# Changing a nanobody against YbaB, side chain by side chain

The target is the DNA-binding protein YbaB from Pseudonocardiaceae.

Target sequence: MAHPFPVIGAGPDLREWRRMLLALRELSDTVTAAADSADGLITATVSARGELLDLWLDQRIYRRSDSARLAADITGTVREAACQARARVAAELDEMLRRTW

Starting nanobody, numbered sequentially along the chain: QVQLVETGGGLVQAGGSLRLSCAASGNISSIASMGWFRQAPGKQRELVAAISSILITSYADSVKGRFTISRDNTKGSVYLQMNSLKPEDTAVYYCAAITYDSSGNRYIYWGRGTQVTVSS

All structures and binding changes here are computational predictions, not measurements.

## Ser58 to Leu, Gly104 to Asp

In the binder's CDR2 loop, Ser58 touches target Met96 and hydrogen-bonds to its backbone, while Gly104 in CDR3 grazes target Gln84. What do larger residues do here?

They are predicted to weaken binding, and no reliable pose emerges. Leucine's side chain cannot make serine's hydrogen bond, which may contribute. The starting nanobody remains the best design so far.

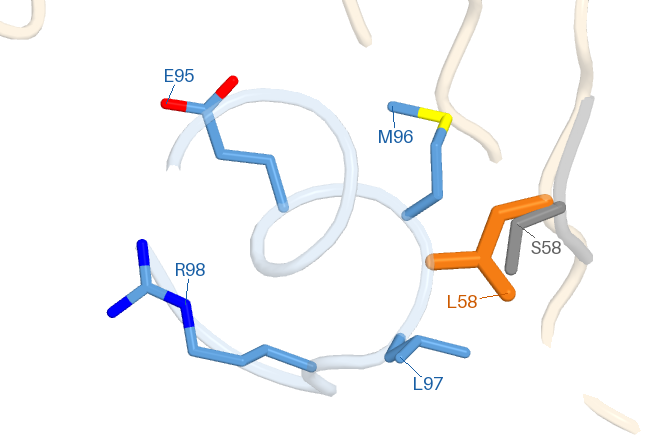
Ser58 to Leu overlaid on the earlier pose, with the old side chain gray, the new one orange, and target residues including Met96 blue. These views use one predicted model apiece and draw its polar contacts as dashes; only those that persist from model to model count as bonds in the text.

## Ile54 to Arg, Tyr100 to Met, Gly104 to Asn

Binder Ile54 lies against target Glu26, Leu27 and Thr30. Tyr100 rests on target Arg88 and hydrogen-bonds to Glu95, while binder Gly104 is peripheral. How does replacing all three fare?

Predicted binding is greatly reduced, with no dependable pose. Losing tyrosine's ring and hydroxyl is one plausible cost.

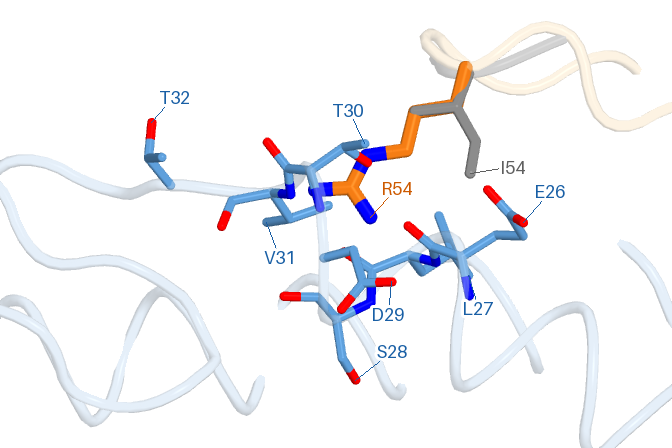
Ile54 to Arg, overlaid near target Glu26, Leu27 and Thr30.

## Ser52 to Met, Ile98 to Pro, Ser102 to Thr

Binder Ser52 touches target Met96, Ile98 meets target Glu95 and Trp101, and Ser102's backbone bonds to target Gln84. Do the replacements suit these spots?

The design is predicted to bind worse. Its placement is uncertain, but proline restricts the backbone and could distort CDR3.

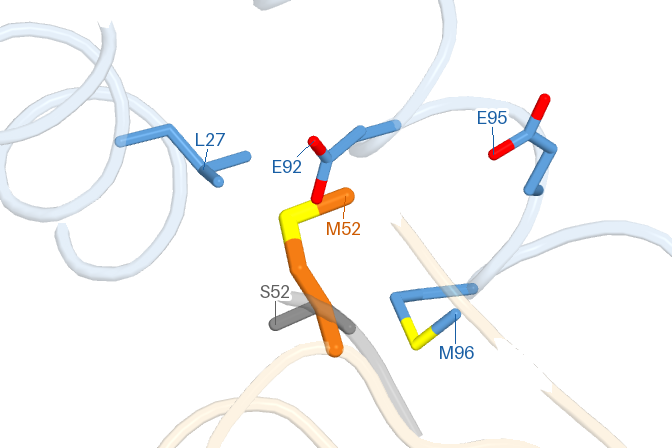
Ser52 to Met, overlaid near target Glu92 and Met96.

## Ser33 to Thr, Ser103 to Arg, Ile108 to Asp

Ser33 in CDR1 hydrogen-bonds to target Glu95 and, like binder Ile108, touches target Trp101. Ser103 skims target Gln84. What follows from changing them together?

The combination is computed to be strongly unfavorable and lacks a convincing pose. Aspartate's charge probably makes a poor substitute for hydrophobic contact with tryptophan.

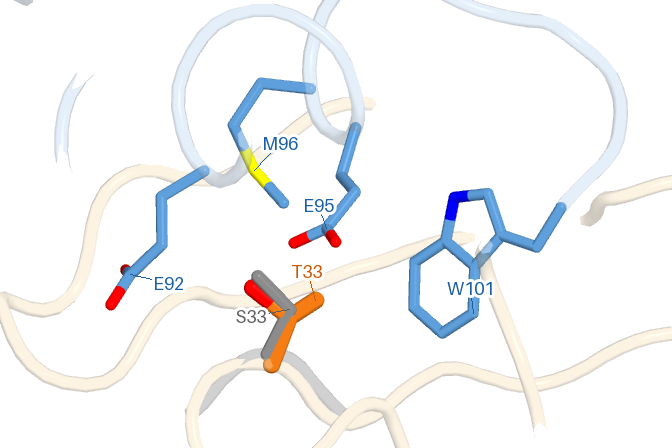
Ser33 to Thr, overlaid near target Glu95 and Trp101.

## Ser33 to Leu, Ile108 to Leu

Both binder residues flank target Trp101, with Ser33 also bonding to target Glu95. Is leucine a match for them?

The pair is predicted to weaken binding sharply. No clear pose results, though losing serine's hydroxyl and adding bulk seems more disruptive than rearranging isoleucine's branch.

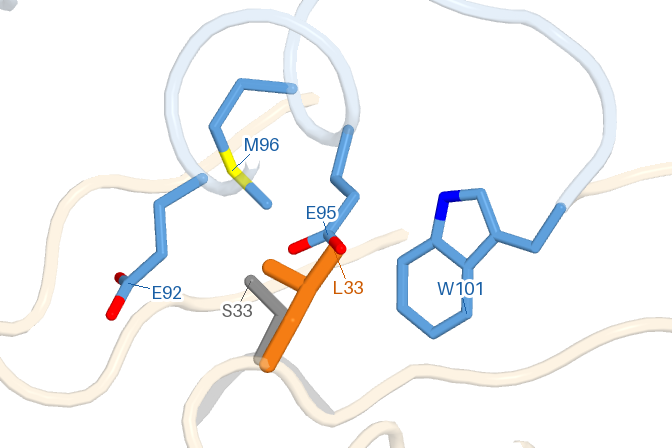
Ser33 to Leu, overlaid near target Glu95 and Trp101.

## Ala32 to Asn, Gly104 to Asp

Ala32 in CDR1 sits against target Glu92, and Gly104 hardly reaches target Gln84. What happens when both become polar?

Predicted binding is reduced, and the nanobody docks differently. Asn32 now touches target Glu16, while Asp104 forms a salt bridge with target Arg15. These contacts apparently fail to make up for the original arrangement.

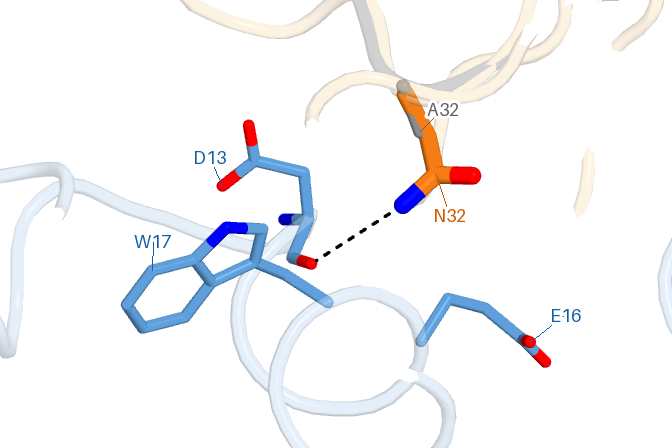
Ala32 to Asn near target Asp13, Glu16 and Trp17, with the old binder laid onto the new pose.

## Asp101 to Tyr, Arg106 to His

In CDR3, Asp101 brushes target Gln84. Arg106 forms a salt bridge with target Glu95 but also sits near the like charge of target Arg98. How do ring-bearing replacements compare?

They are predicted to bind much worse, leaving the pose unresolved. Histidine is shorter than arginine and mostly neutral, so the salt bridge is probably lost.

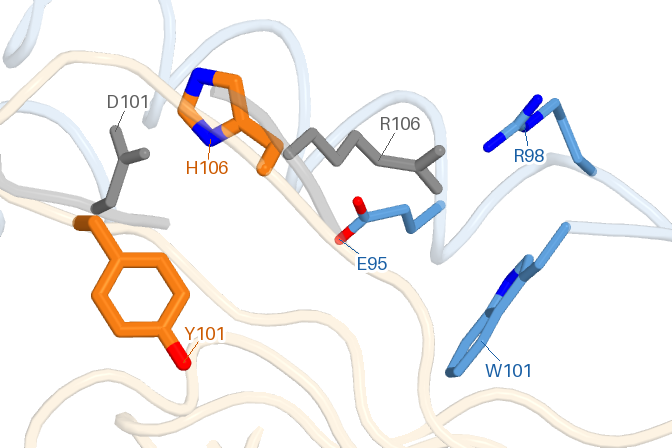
Arg106 to His and Asp101 to Tyr, overlaid with target Glu95, Arg98 and Trp101.

## Ser33 to Thr, Ile54 to Val

Binder Ser33 contacts target Glu95 and Trp101, and Ile54 contacts target Glu26, Leu27 and Thr30. Does it matter if the first gains a methyl group and the second loses one?

The changes are computed to be unfavorable, without a trustworthy pose. Threonine keeps a hydroxyl, but its branch may crowd a tight site.

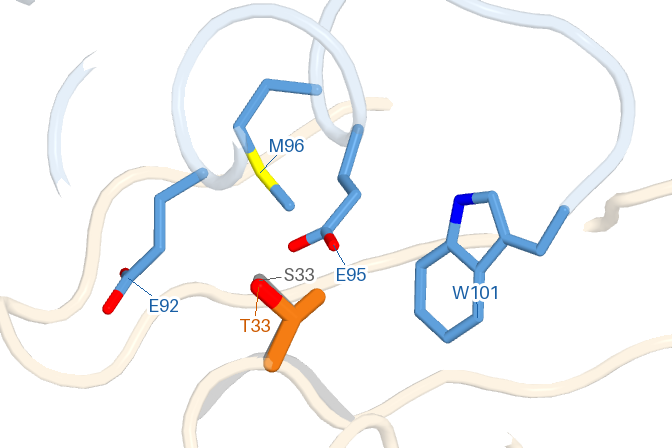
Ser33 to Thr, overlaid near target Glu95, Met96 and Trp101.

## Ile54 to Val, Ser102 to Lys

Still in the starting nanobody, Ile54 leans on target Glu26, Leu27 and Thr30, and Ser102's backbone bonds to target Gln84. What does valine do when paired with lysine?

Predicted binding is improved, and both changes carry forward in the new best design so far. Val54 keeps isoleucine's neighbors. Lys102 retains the backbone bond and adds a salt bridge to Asp36, on a target strand.

The long, positive side chain reaching that acid is a likely source of the gain, although neither change is tested alone. Valine's presence here also suggests that Thr33 is the previous design's problem.

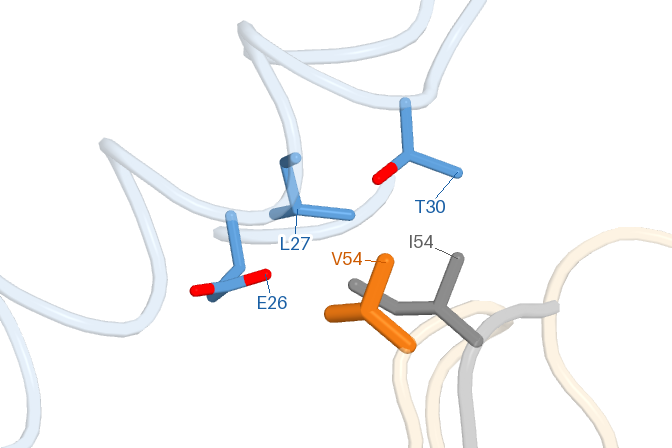
Ile54 to Val beside target Glu26, Leu27 and Thr30.

## Ser53 to Ala, Ile56 to Phe, Ser103 to Arg

Binder Ser53 hydrogen-bonds to target Glu92 through both backbone and side chain. Ile56 touches target Ala23, and Ser103's backbone now bonds to target Gln84. What comes of removing a hydroxyl while adding a ring and a charge?

This is predicted to strengthen binding, and all three changes join the best design so far. Ala53 has no stable target contact, but Phe56 spreads across target Arg19, Met20, Ala23 and Met96. Arg103 rests on target Ala34 and forms a salt bridge with Asp36.

Nearby, binder Ala50 and Ser58 shift their packing from target Met96 to Arg98, and Val54 trades target Thr30 for Ala23. A broad ring spanning two helices, together with the charge pair, plausibly outweighs the lost hydrogen bonds.

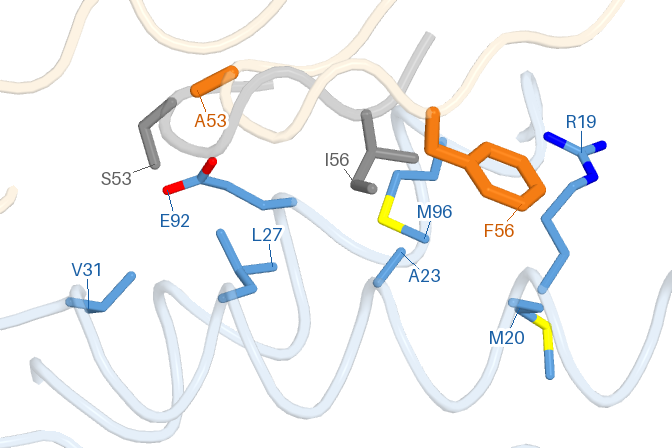
Ile56 to Phe and Ser53 to Ala with target Arg19, Met20, Ala23, Glu92 and Met96.

## Phe56 to Leu, Ala96 to Tyr, Tyr100 to Asn

Binder Phe56 covers the patch around target Met20, Ala96 touches target Trp101, and Tyr100 lies along target Arg88, Glu92 and Glu95. Can the aromatic rings be redistributed?

The result is predicted to bind far worse and cannot be placed reliably. Two broad contacts probably shrink, while Tyr96 may crowd the target's tryptophan.

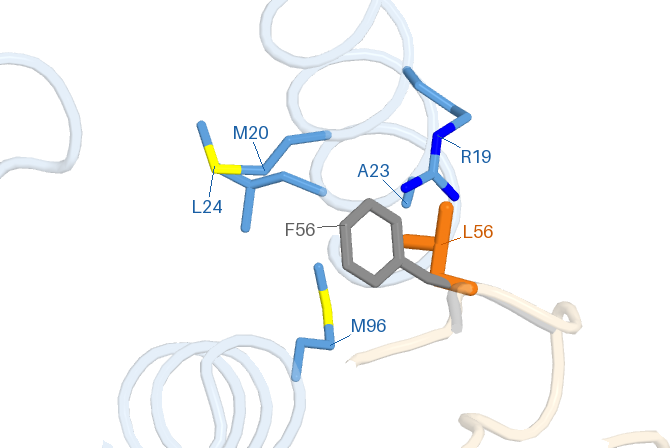
Phe56 to Leu, overlaid near target Arg19, Met20 and Met96.

## Ile98 to Ser, Tyr100 to Asn, Arg103 to Leu

Within CDR3, Ile98 touches target Glu95 and Trp101, Tyr100 bonds to that same glutamate, and Arg103 pairs with target Asp36. How do smaller side chains perform?

Predicted binding falls steeply. The pose is uncertain, but reduced packing and a missing salt bridge could both contribute.

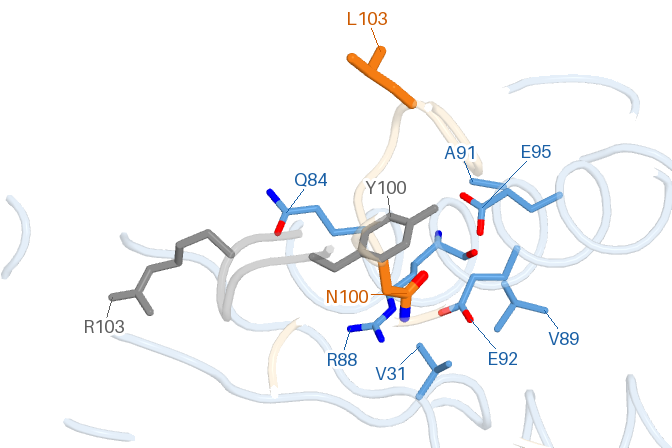
Tyr100 to Asn and Arg103 to Leu, overlaid with target Gln84, Arg88, Glu92 and Glu95.

## Gly35 to Lys, Tyr59 to Gln

Gly35 in CDR1 just reaches target Trp101, and Tyr59 in CDR2 bonds through its backbone to target Arg98. What effect do new side chains have?

They are computed to be highly unfavorable, with no settled pose. Glycine may leave room for the tryptophan that lysine would fill.

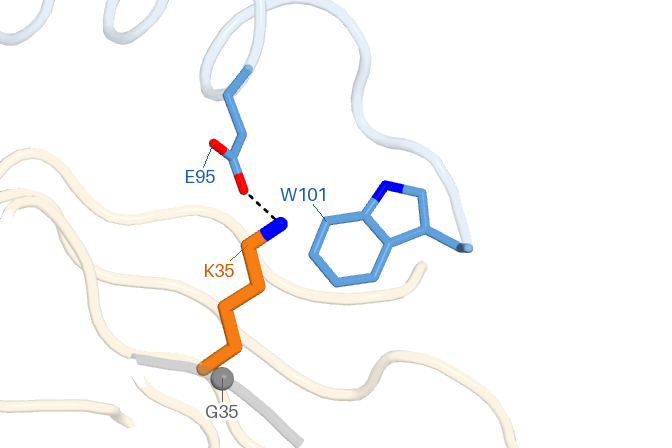
Gly35 to Lys with target Glu95 and Trp101.

## Ala32 to Asn, Phe56 to Leu, Arg103 to Lys

Binder Ala32 now only grazes target Arg88 and Glu92. Phe56 spans target Met20 and Met96, and Arg103 pairs with target Asp36. What if the replacements are broadly similar in chemistry?

They are predicted to weaken binding substantially, and the pose is unclear. Leucine stays hydrophobic and lysine positive, so the flat shapes of the old side chains may matter too.

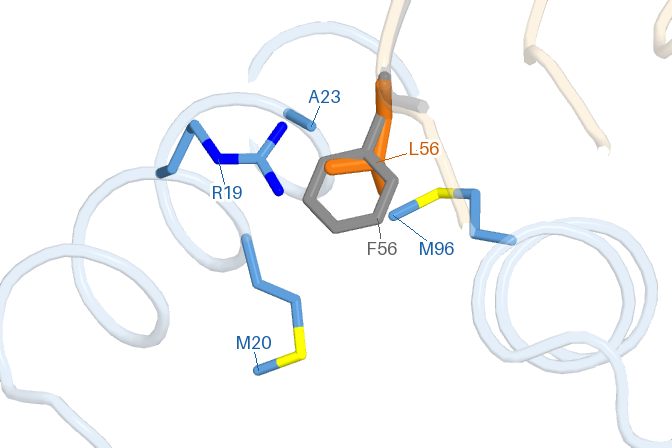
Phe56 to Leu, overlaid near target Met20, Ala23 and Met96.

## Ser58 to Asp, Arg106 to Leu

Binder Ser58 bonds to target Met96's backbone and touches Arg98. Binder Arg106 engages target Glu95 and the backbone of Thr100. How does a more negative binder fare?

Predicted binding is much reduced, with no firm placement. Leucine cannot form a salt bridge, and charged aspartate cannot donate a hydrogen bond as serine does, so either could be responsible.

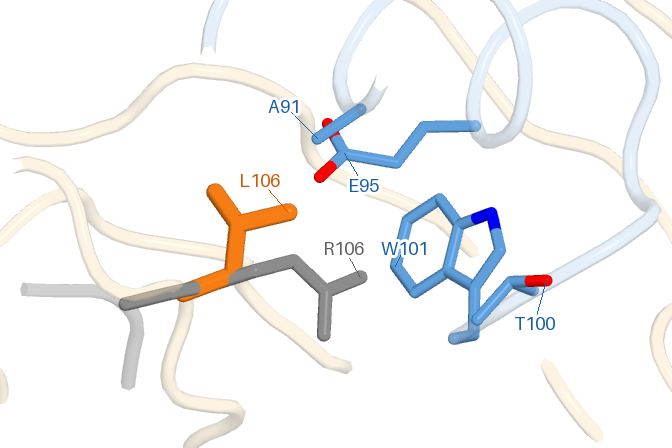
Arg106 to Leu, overlaid near target Glu95, Thr100 and Trp101.

## Ser33 to Phe, Gly35 to Ser

Binder Ser33 bonds to target Glu95 and borders Trp101, which binder Gly35 lightly contacts. Does added bulk suit the tryptophan's surroundings?

This design is predicted to bind far worse. Lacking a credible pose, the explanation is tentative: phenylalanine gives up the hydrogen bond and may compete for the tryptophan's space.

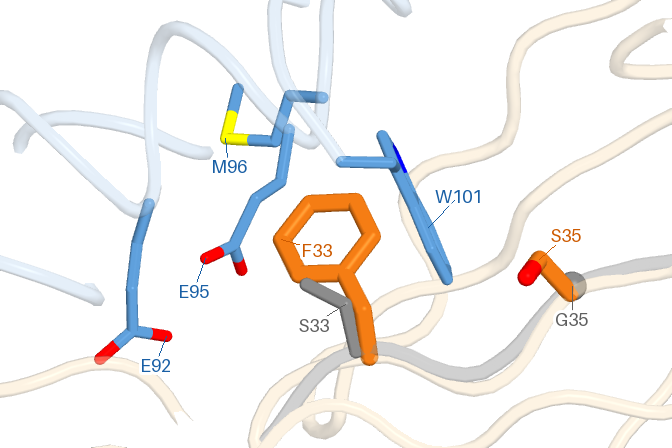
Ser33 to Phe and Gly35 to Ser, overlaid near target Glu95 and Trp101.

## Val54 to Thr, Phe56 to Ala, Arg103 to Phe

Binder Val54 meets target Ala23 and Glu26, Phe56 covers the neighboring methionines, and Arg103 contacts target Ala34 and Asp36. What happens when all three change character?

The set is computed to be very unfavorable, and its pose is doubtful. Alanine probably leaves the methionines uncovered, while phenylalanine offers the aspartate no charge partner.

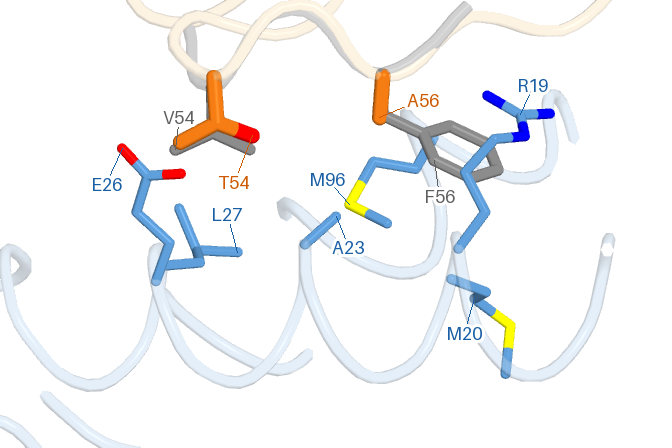
Phe56 to Ala and Val54 to Thr, overlaid near target Met20, Ala23, Glu26 and Met96.

## Ser33 to Ile, Ser58 to Arg

These binder serines hydrogen-bond to target Glu95 and the backbone of target Met96, respectively. Can longer side chains serve there?

Together they are predicted to weaken binding greatly. No reliable complex emerges, but both sites may need a small hydroxyl-bearing residue.

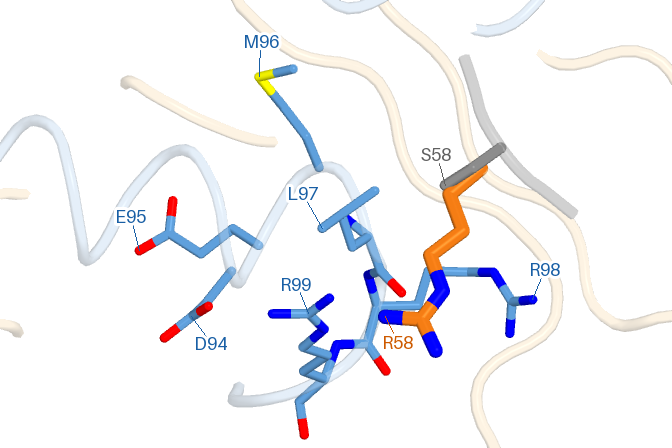
Ser58 to Arg, overlaid near target Glu95, Met96 and Arg98.

## What this target wants from a binder

The best design overall carries Ser53 to Ala, Ile54 to Val, Ile56 to Phe, Ser102 to Lys and Ser103 to Arg. It is predicted to bind far better than the start, with moderate confidence in its modelled interface.

Final sequence: QVQLVETGGGLVQAGGSLRLSCAASGNISSIASMGWFRQAPGKQRELVAAISAVLFTSYADSVKGRFTISRDNTKGSVYLQMNSLKPEDTAVYYCAAITYDKRGNRYIYWGRGTQVTVSS

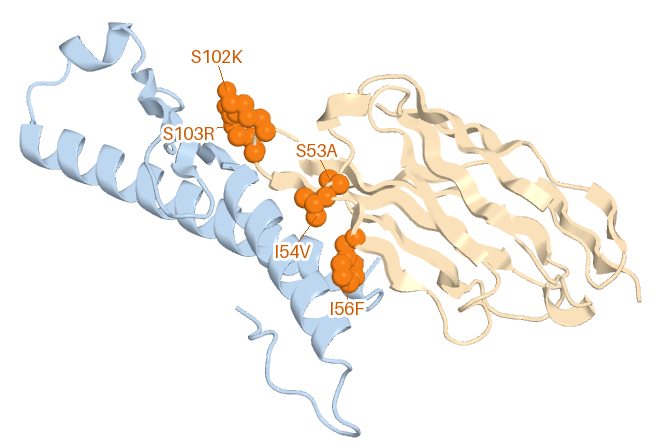
The final complex, with the target pale blue, the binder pale orange and the changed side chains as orange spheres.

The predictions favor a roomy hydrophobic cradle for target Trp101, built from binder framework residues Phe37 and Leu47 with Ala50, Ala96, Ile98 and Ile108. Beside it, target Glu95 takes hydrogen bonds from binder Ser33 and Tyr100 and a salt bridge from Arg106.

In CDR2, they favor an aromatic ring at position 56 against the target's methionines, a compact hydrophobic residue at 54, and serine at 58 to bond with the target backbone. In CDR3, they favor positive charge near target Asp36. Arg103 supplies that salt bridge in the final design, where Lys102 instead makes a backbone-to-backbone bond with target Ala34.

Because changes always come in groups, individual preferences remain inferences. Still, the predictions argue against enlarging binder positions 33, 35 or 58, placing charge in the tryptophan cradle, removing the rings at 56 and 100, or giving up the arginines at 103 and 106.